The target is ribose-5-phosphate isomerase from an unclassified member of the candidate division Zixibacteria. Its binding site combines helices, strands and loops, with charged side chains beside hydrophobic patches.

Target sequence: MARRQYHVYVIKLDEGFALTRAAKEANPDMNADKECLYVGYSSKTPEARFEEHTAGRRSKKGFPLYSRKVRKWGLCLLPEMYEDYNPIKSRGEAIKLEKKLTRRFRRQGYTVWSN

The binder is a nanobody, starting from: QVQLVESGGGLVQPGGSLRLSCAASGSTFILLGSGWYRQAPGKQRELVAHINLIDDTNYADSVKGRFTISRDNAKNTVYLQMNSLKPEDTAVYYCNEKRLRYSSSGRVVSRPETSWGQGTQVTVSS

Co-folded model of the target and the binder:
């Protein structure tokens, strides 16, 4: 039986995101000299997942398969920030890593969104 | 490489207006967006206005309704129109630009390059 693999990924967000209330509330240590980021995980490749976000894809039941933050603010993947962690062998490990990266980037002054 | 030059700063009375300009030269990269930042003595630099590649704009709450960012692509220049100026607006104002580099294959291959200007002083004082 093939085991499912998971991936973390980081998307650069347009700097206008830093001016939103959501960004300011989630990022008390934001630094204007640092980028705005979205951190996520998926069983799909980062490239396939990014395409789902930007295309606004929906499930066959009509539920969004995208983050509203990425659809509105997403610019490009930043592979250098995540590629060395992939692939990840379990969903639980991917979720833990997503949370660790989010906290680490926030401590470093990045403006980060994560769902 | 891209060089950014700010101009238009100066001394102005409260309630006055200034227009800042940020002229870019030497770019072959794709512009993702431009921003105006300000830094008062002893404070962190803050983003006050941003315009992206499709002219969507965003503003800090402290300047909404008073400041307007705009772009003239023919002149490769970004502007900040500052109206109803207050002493709290006193700062050095910096423009920056974020640009993508493409590889020889035409793919975006690295994080965007950031360019900063040298800054222009704005002083609002009676």
């Amino acid at each position: 039986m093939a085991r499912r693999q998971y991936h973390v990924y980081v998307i650069k967000l347009d700097e206008g995101f830093a001016l939103t209330r959501a960004a300011k509330e989630a990022n008390p240590d934001m630094n204007a000299d640092k980028e705005c980021l979205y951190v996520g995980y998926s069983s799909k490749t980062p490239e396939a997942r990014f395409e789902e976000h930007t295309a606004g894809r929906r499930s066959k039941k009509g539920f969004p398969l995208y983050s509203r933050k990425v659809r509105k603010w997403g610019l490009c993947l930043l592979p250098e920030m995540y590629e060395d962690y992939n692939p990840i062998k379990s969903r639980g490990e991917a979720i833990k890593l997503e949370k660790k990266l989010t906290r680490r980037f926030r401590r470093q002054g990045y403006t980060v969104w994560s769902n | 490489q891209v060089q950014l030059v700010e101009s238009g700063g100066g001394l102005v009375q409260p309630g006055g207006s200034l227009r800042l300009s940020c002229a870019a030269s030497g770019s072959t990269f794709i512009l993702l967006g431009s921003g105006w930042y300000r830094q008062a003595p002893g404070k962190q630099r803050e983003l006050v206005a941003h315009i992206n590649l499709i002219d969507d704009t965003n503003y800090a709450d402290s300047v909404k309704g008073r400041f307007t960012i705009s772009r003239d692509n023919a002149k490769n220049t970004v502007y900040l129109q500052m109206n109803s100026l207050k002493p709290e607006d006193t700062a050095v104002y910096y423009c920056n630009e974020k640009r993508l580099r493409y590889s020889s294959s035409g793919r975006v291959v690295s994080r965007p390059e950031t360019s900063w200007g040298q800054g222009t002083q704005v002083t609002v004082s009676s």

All structures and effects on binding here are computed rather than measured, and may be mistaken. Residues are numbered sequentially along each chain, not by an antibody scheme.

Initially, binder R111 in CDR3 forms salt bridges with target E35 and E80 and rests against target L78, while binder P112 and K98 meet target K12 and E15, respectively. In CDR2, binder H50 hydrogen-bonds to target D14, and binder N58 lies against target G16 and L19. Framework residues R45 and D61 pair with target D33 and K24, and framework Y37 and L47 add packing. Each round makes replacements in the parent sequence, the best binder so far.

## Round 1: G106T

Q: What does G106T do in CDR3?

A: It is predicted to be neutral. Neither glycine nor the larger threonine keeps a lasting contact with the target, and the parent sequence stays.

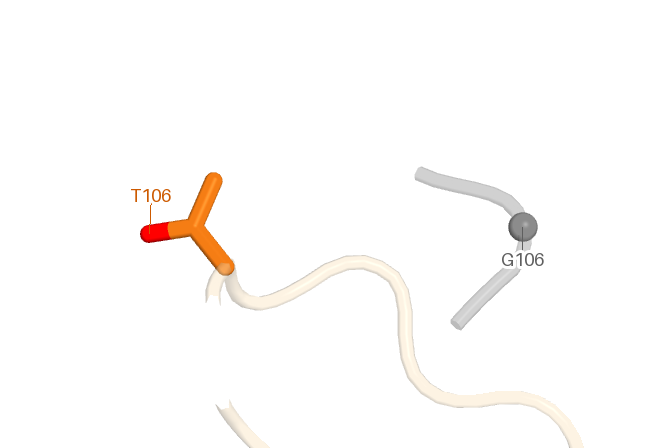
G106T, with the old binder laid onto the new pose, the old residue gray and the new orange; target residues, otherwise blue, are too distant to appear. Each close-up shows one of several predicted models, with close polar atoms joined by dashes; the text follows the consensus of the predictions, so the two can differ.

## Round 2: Y59L+R111K

Q: How does Y59L+R111K, spanning CDR2 and CDR3, fare?

A: Predicted affinity decreases, so the pair is dropped. Binder position 59 grazes target L19 either way. Lysine keeps arginine's charge but only brushes target E80, losing both salt bridges and the packing on target L78. A new contact between binder L32 and target L75 apparently does not compensate.

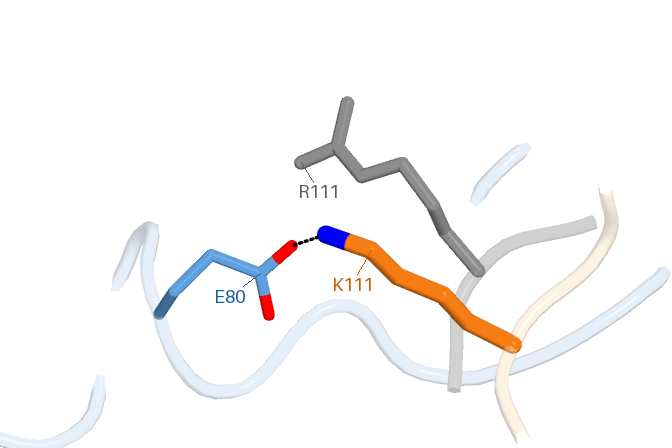
R111K near target E80, with the old binder laid onto the new pose.

## Round 3: Y59H+R111N

Q: What about Y59H+R111N at the same positions?

A: The predicted loss is large, and neither replacement is kept. The variant cannot be placed reliably, so its contacts are unknown. Short, neutral asparagine is probably unable to replace arginine between target E35 and E80, though the histidine may also contribute.

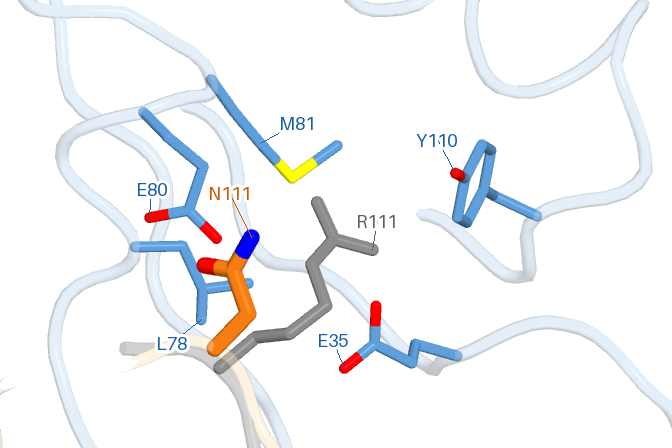
R111N laid onto the earlier pose, with target E35, L78, E80, M81 and Y110.

## Round 4: R111F+P112N

Q: What follows from R111F+P112N in CDR3?

A: Predicted affinity is about unchanged, and the parent sequence stays. Phenylalanine trades the salt bridges for packing against target E35 and M81, while asparagine gives up proline's contact with target K12 and skims target E35.

The binder shifts: its R107 meets target P79 and its W116 hydrogen-bonds to target D33, while its L47 leaves target E15 and its D61 leaves target K24. These exchanges plausibly cancel out.

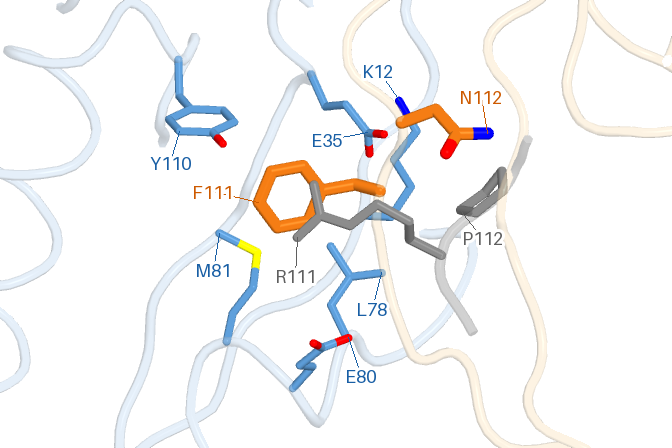
R111F+P112N with target K12, E35, L78, E80, M81 and Y110.

## Round 5: Y59L

Q: What does Y59L do alone?

A: It comes out level in the prediction and is not adopted. Leucine, like tyrosine, hardly reaches target L19. This points to R111K as the source of the loss in round 2.

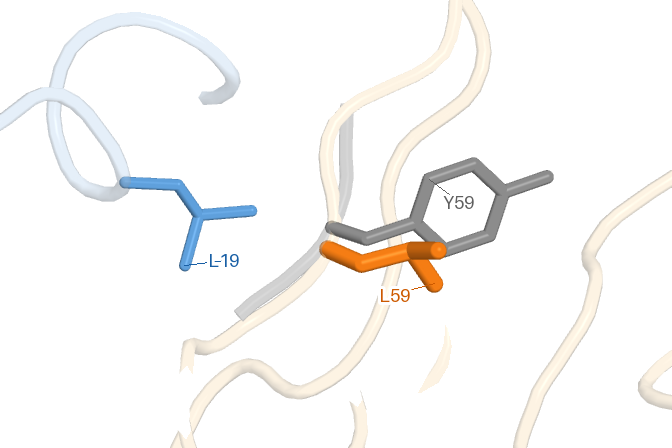
Y59L beside target L19.

## Round 6: N52L+R111Q

Q: How does N52L+R111Q, in CDR2 and CDR3, compare?

A: It falls far behind in the prediction and is discarded. No dependable pose emerges. In the parent sequence, N52 lightly touches target D14. Leucine may suit that acidic neighbour poorly, and glutamine cannot form arginine's salt bridges, but their effects are not separated.

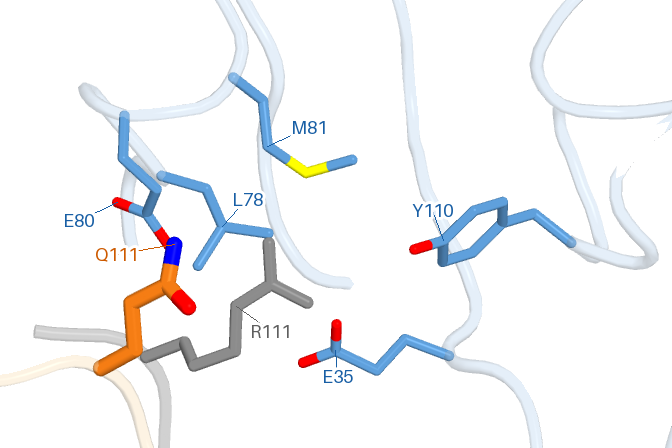
R111Q laid onto the earlier pose, with target E35, L78, E80, M81 and Y110.

## Round 7: P112E

Q: What happens with P112E in CDR3?

A: It is predicted to be strongly deleterious, so proline stays. Proline rests against target K12, whereas the variant has no trustworthy placement. Glutamate might pair with that lysine, but it may also loosen the loop and repel nearby target E35.

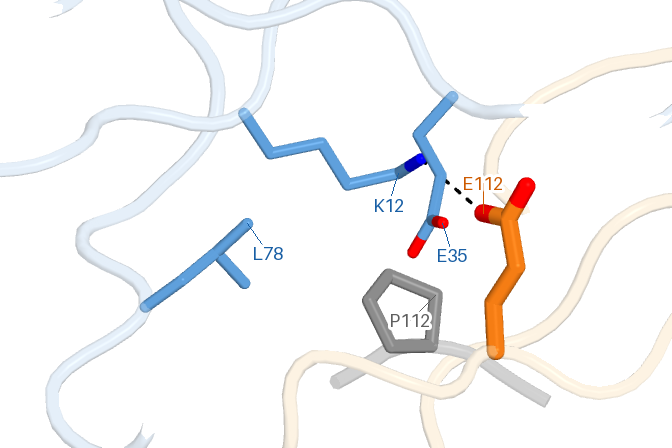
P112E with target K12, E35 and L78.

## Round 8: N58Y+G106T

Q: What does N58Y+G106T, in CDR2 and CDR3, bring?

A: Predicted affinity increases, and both replacements enter the parent sequence. Tyrosine keeps asparagine's contacts with target G16 and L19 and also reaches target W73, a suitable partner for an aromatic ring. Binder T106 still makes no stable contact and is neutral alone, so N58Y probably supplies the gain.

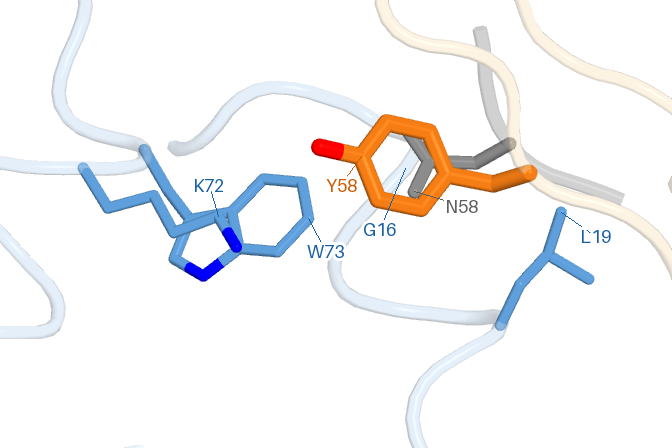
N58Y with target G16, L19, K72 and W73.

## Round 9: Y58L+S110A

Q: Where does Y58L+S110A, in CDR2 and CDR3, land?

A: It scores below the parent sequence and is dropped. Leucine still meets target G16, L19 and W73, alanine grazes target C76 as serine does, and binder L32 gains target L75. The contacts do not explain the loss; the ring's shape or either missing hydroxyl could matter.

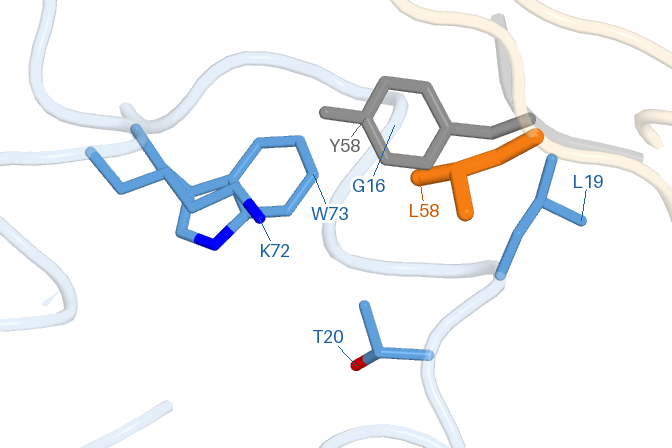
Y58L with target G16, L19, T20, K72 and W73.

## Round 10: D55G+Y102L

Q: What is the effect of D55G+Y102L, in CDR2 and CDR3?

A: The pair gives a predicted gain and is carried forward. Neither position touches the target consistently before or after, so contacts offer no explanation. Altered loop shape or less negative charge facing an acidic site are possibilities.

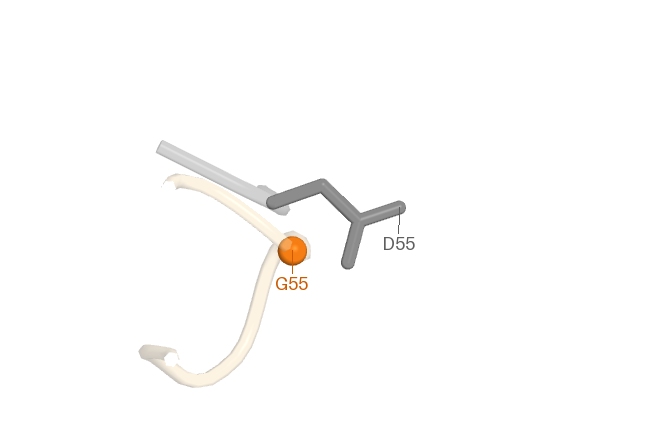
D55G, with no target residue close enough to draw.

## Round 11: R107L

Q: How does the binder respond to R107L in CDR3?

A: Predicted affinity holds about steady, and arginine stays. Neither side chain settles against the target, which may be why removing the charge matters little.

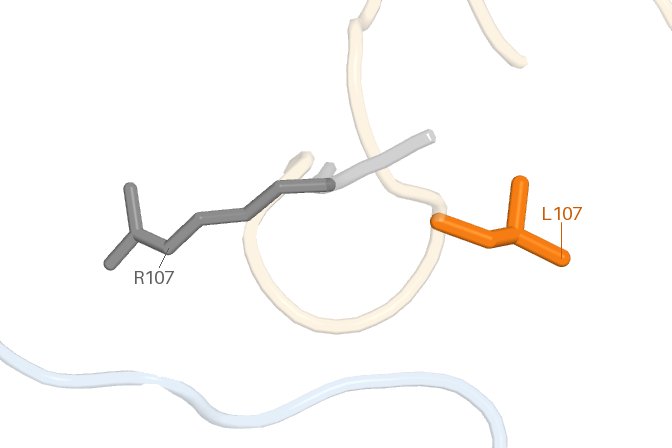
R107L, with the old binder laid onto the new pose and no target residue in range.

## Round 12: Y58N+L102Y

Q: What if Y58N+L102Y restores two starting residues?

A: The variant comes out behind in the prediction and is set aside. Asparagine retains target L19 but loses target G16 and W73, while binder position 102 remains without a lasting contact. This fits a role for the ring at 58, although L102Y may share responsibility.

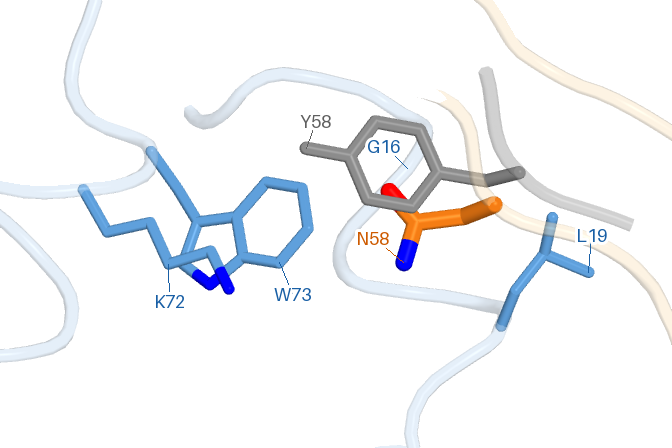
Y58N with target G16, L19, K72 and W73.

## Round 13: Y59F

Q: What comes of Y59F in CDR2?

A: The replacement is predicted to be neutral and is not kept. With or without its hydroxyl, the ring only brushes target L19, consistent with a peripheral position.

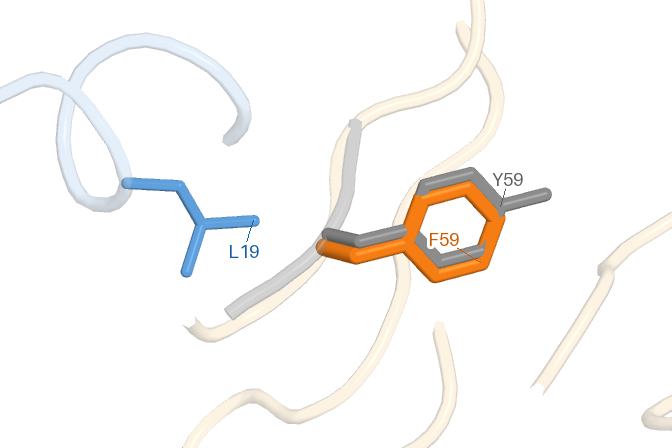
Y59F beside target L19.

## Round 14: H50Q+N52T

Q: How does H50Q+N52T fare in CDR2?

A: Predicted affinity decreases sharply, so the parent sequence stands. Its H50 hydrogen-bonds to target D14 and lies along target D14, E15 and G16, with its N52 grazing that aspartate. The variant has no reliable pose. Glutamine may fail to reproduce the fit of the flat histidine ring, but N52T could also matter.

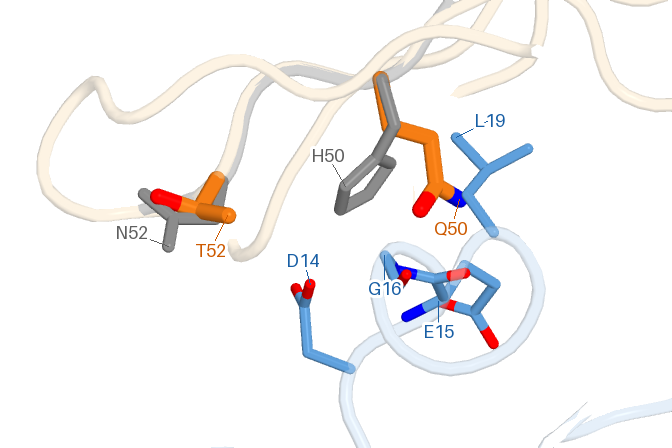
H50Q+N52T laid onto the earlier pose, with target D14, E15, G16 and L19.

## Round 15: K98T

Q: What does K98T do in CDR3?

A: It is predicted to be beneficial and joins the parent sequence. Lysine lies against target E15 without a salt bridge, whereas threonine just reaches target K12. Binder L47 also loses target E15, so added contact cannot explain the gain. A small, neutral residue may sit more easily among these mixed charges.

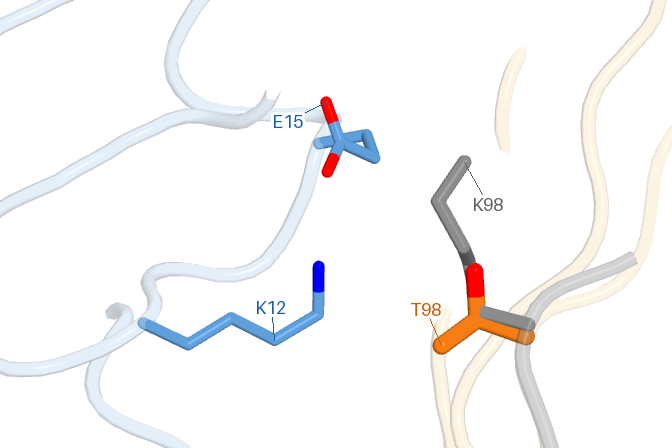
K98T with target K12 and E15.

## Round 16: T98D

Q: And T98D at the same position?

A: It brings a predicted loss, so threonine stays. Aspartate turns the light touch on target K12 into a salt bridge, but sits close to negatively charged target D14 and E15.

The pose shifts, perhaps through that repulsion. Binder W116 gains a hydrogen bond to target D33, but binder R111 loses target L78 and E80, and binder P112 loses target K12.

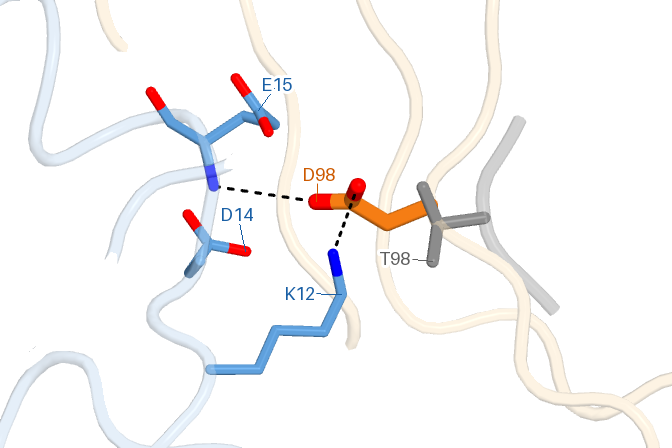
T98D with target K12, D14 and E15.

## What the predictions favor

The best design comes from round 15 and carries D55G+N58Y+K98T+Y102L+G106T. It scores far above the start, with a confidently predicted interface.

Final sequence: QVQLVESGGGLVQPGGSLRLSCAASGSTFILLGSGWYRQAPGKQRELVAHINLIGDTYYADSVKGRFTISRDNAKNTVYLQMNSLKPEDTAVYYCNETRLRLSSSTRVVSRPETSWGQGTQVTVSS

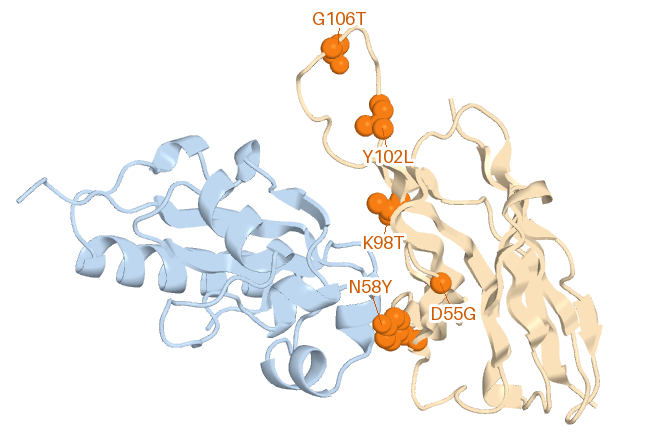
The final complex, with the target pale blue, the binder pale orange and side chains that differ from the start as orange spheres.

In CDR2, the predictions favor histidine at 50 against target D14, E15 and G16, and tyrosine at 58 reaching target G16 and W73. In CDR3, they favor arginine at 111 bridging target E35 and E80, proline at 112 against target K12 and C76, and small, neutral threonine at 98. The framework supports these with aromatic Y37 on target A32, positive R45 on target D33 and hydrophobic L47 on target L19.

Binder positions 59, 106 and 107 tolerate the single replacements tried, while G55 and L102 are favored as a pair. Phenylalanine at 111 breaks even alongside P112N, in a shifted pose. The predictions disfavor variants carrying lysine, asparagine or glutamine at 111, and those removing the ring at 50 or 58, though each includes a second replacement. They also argue against acidic residues at 98 or 112: target K12 offers a positive partner, but acidic target residues lie close by.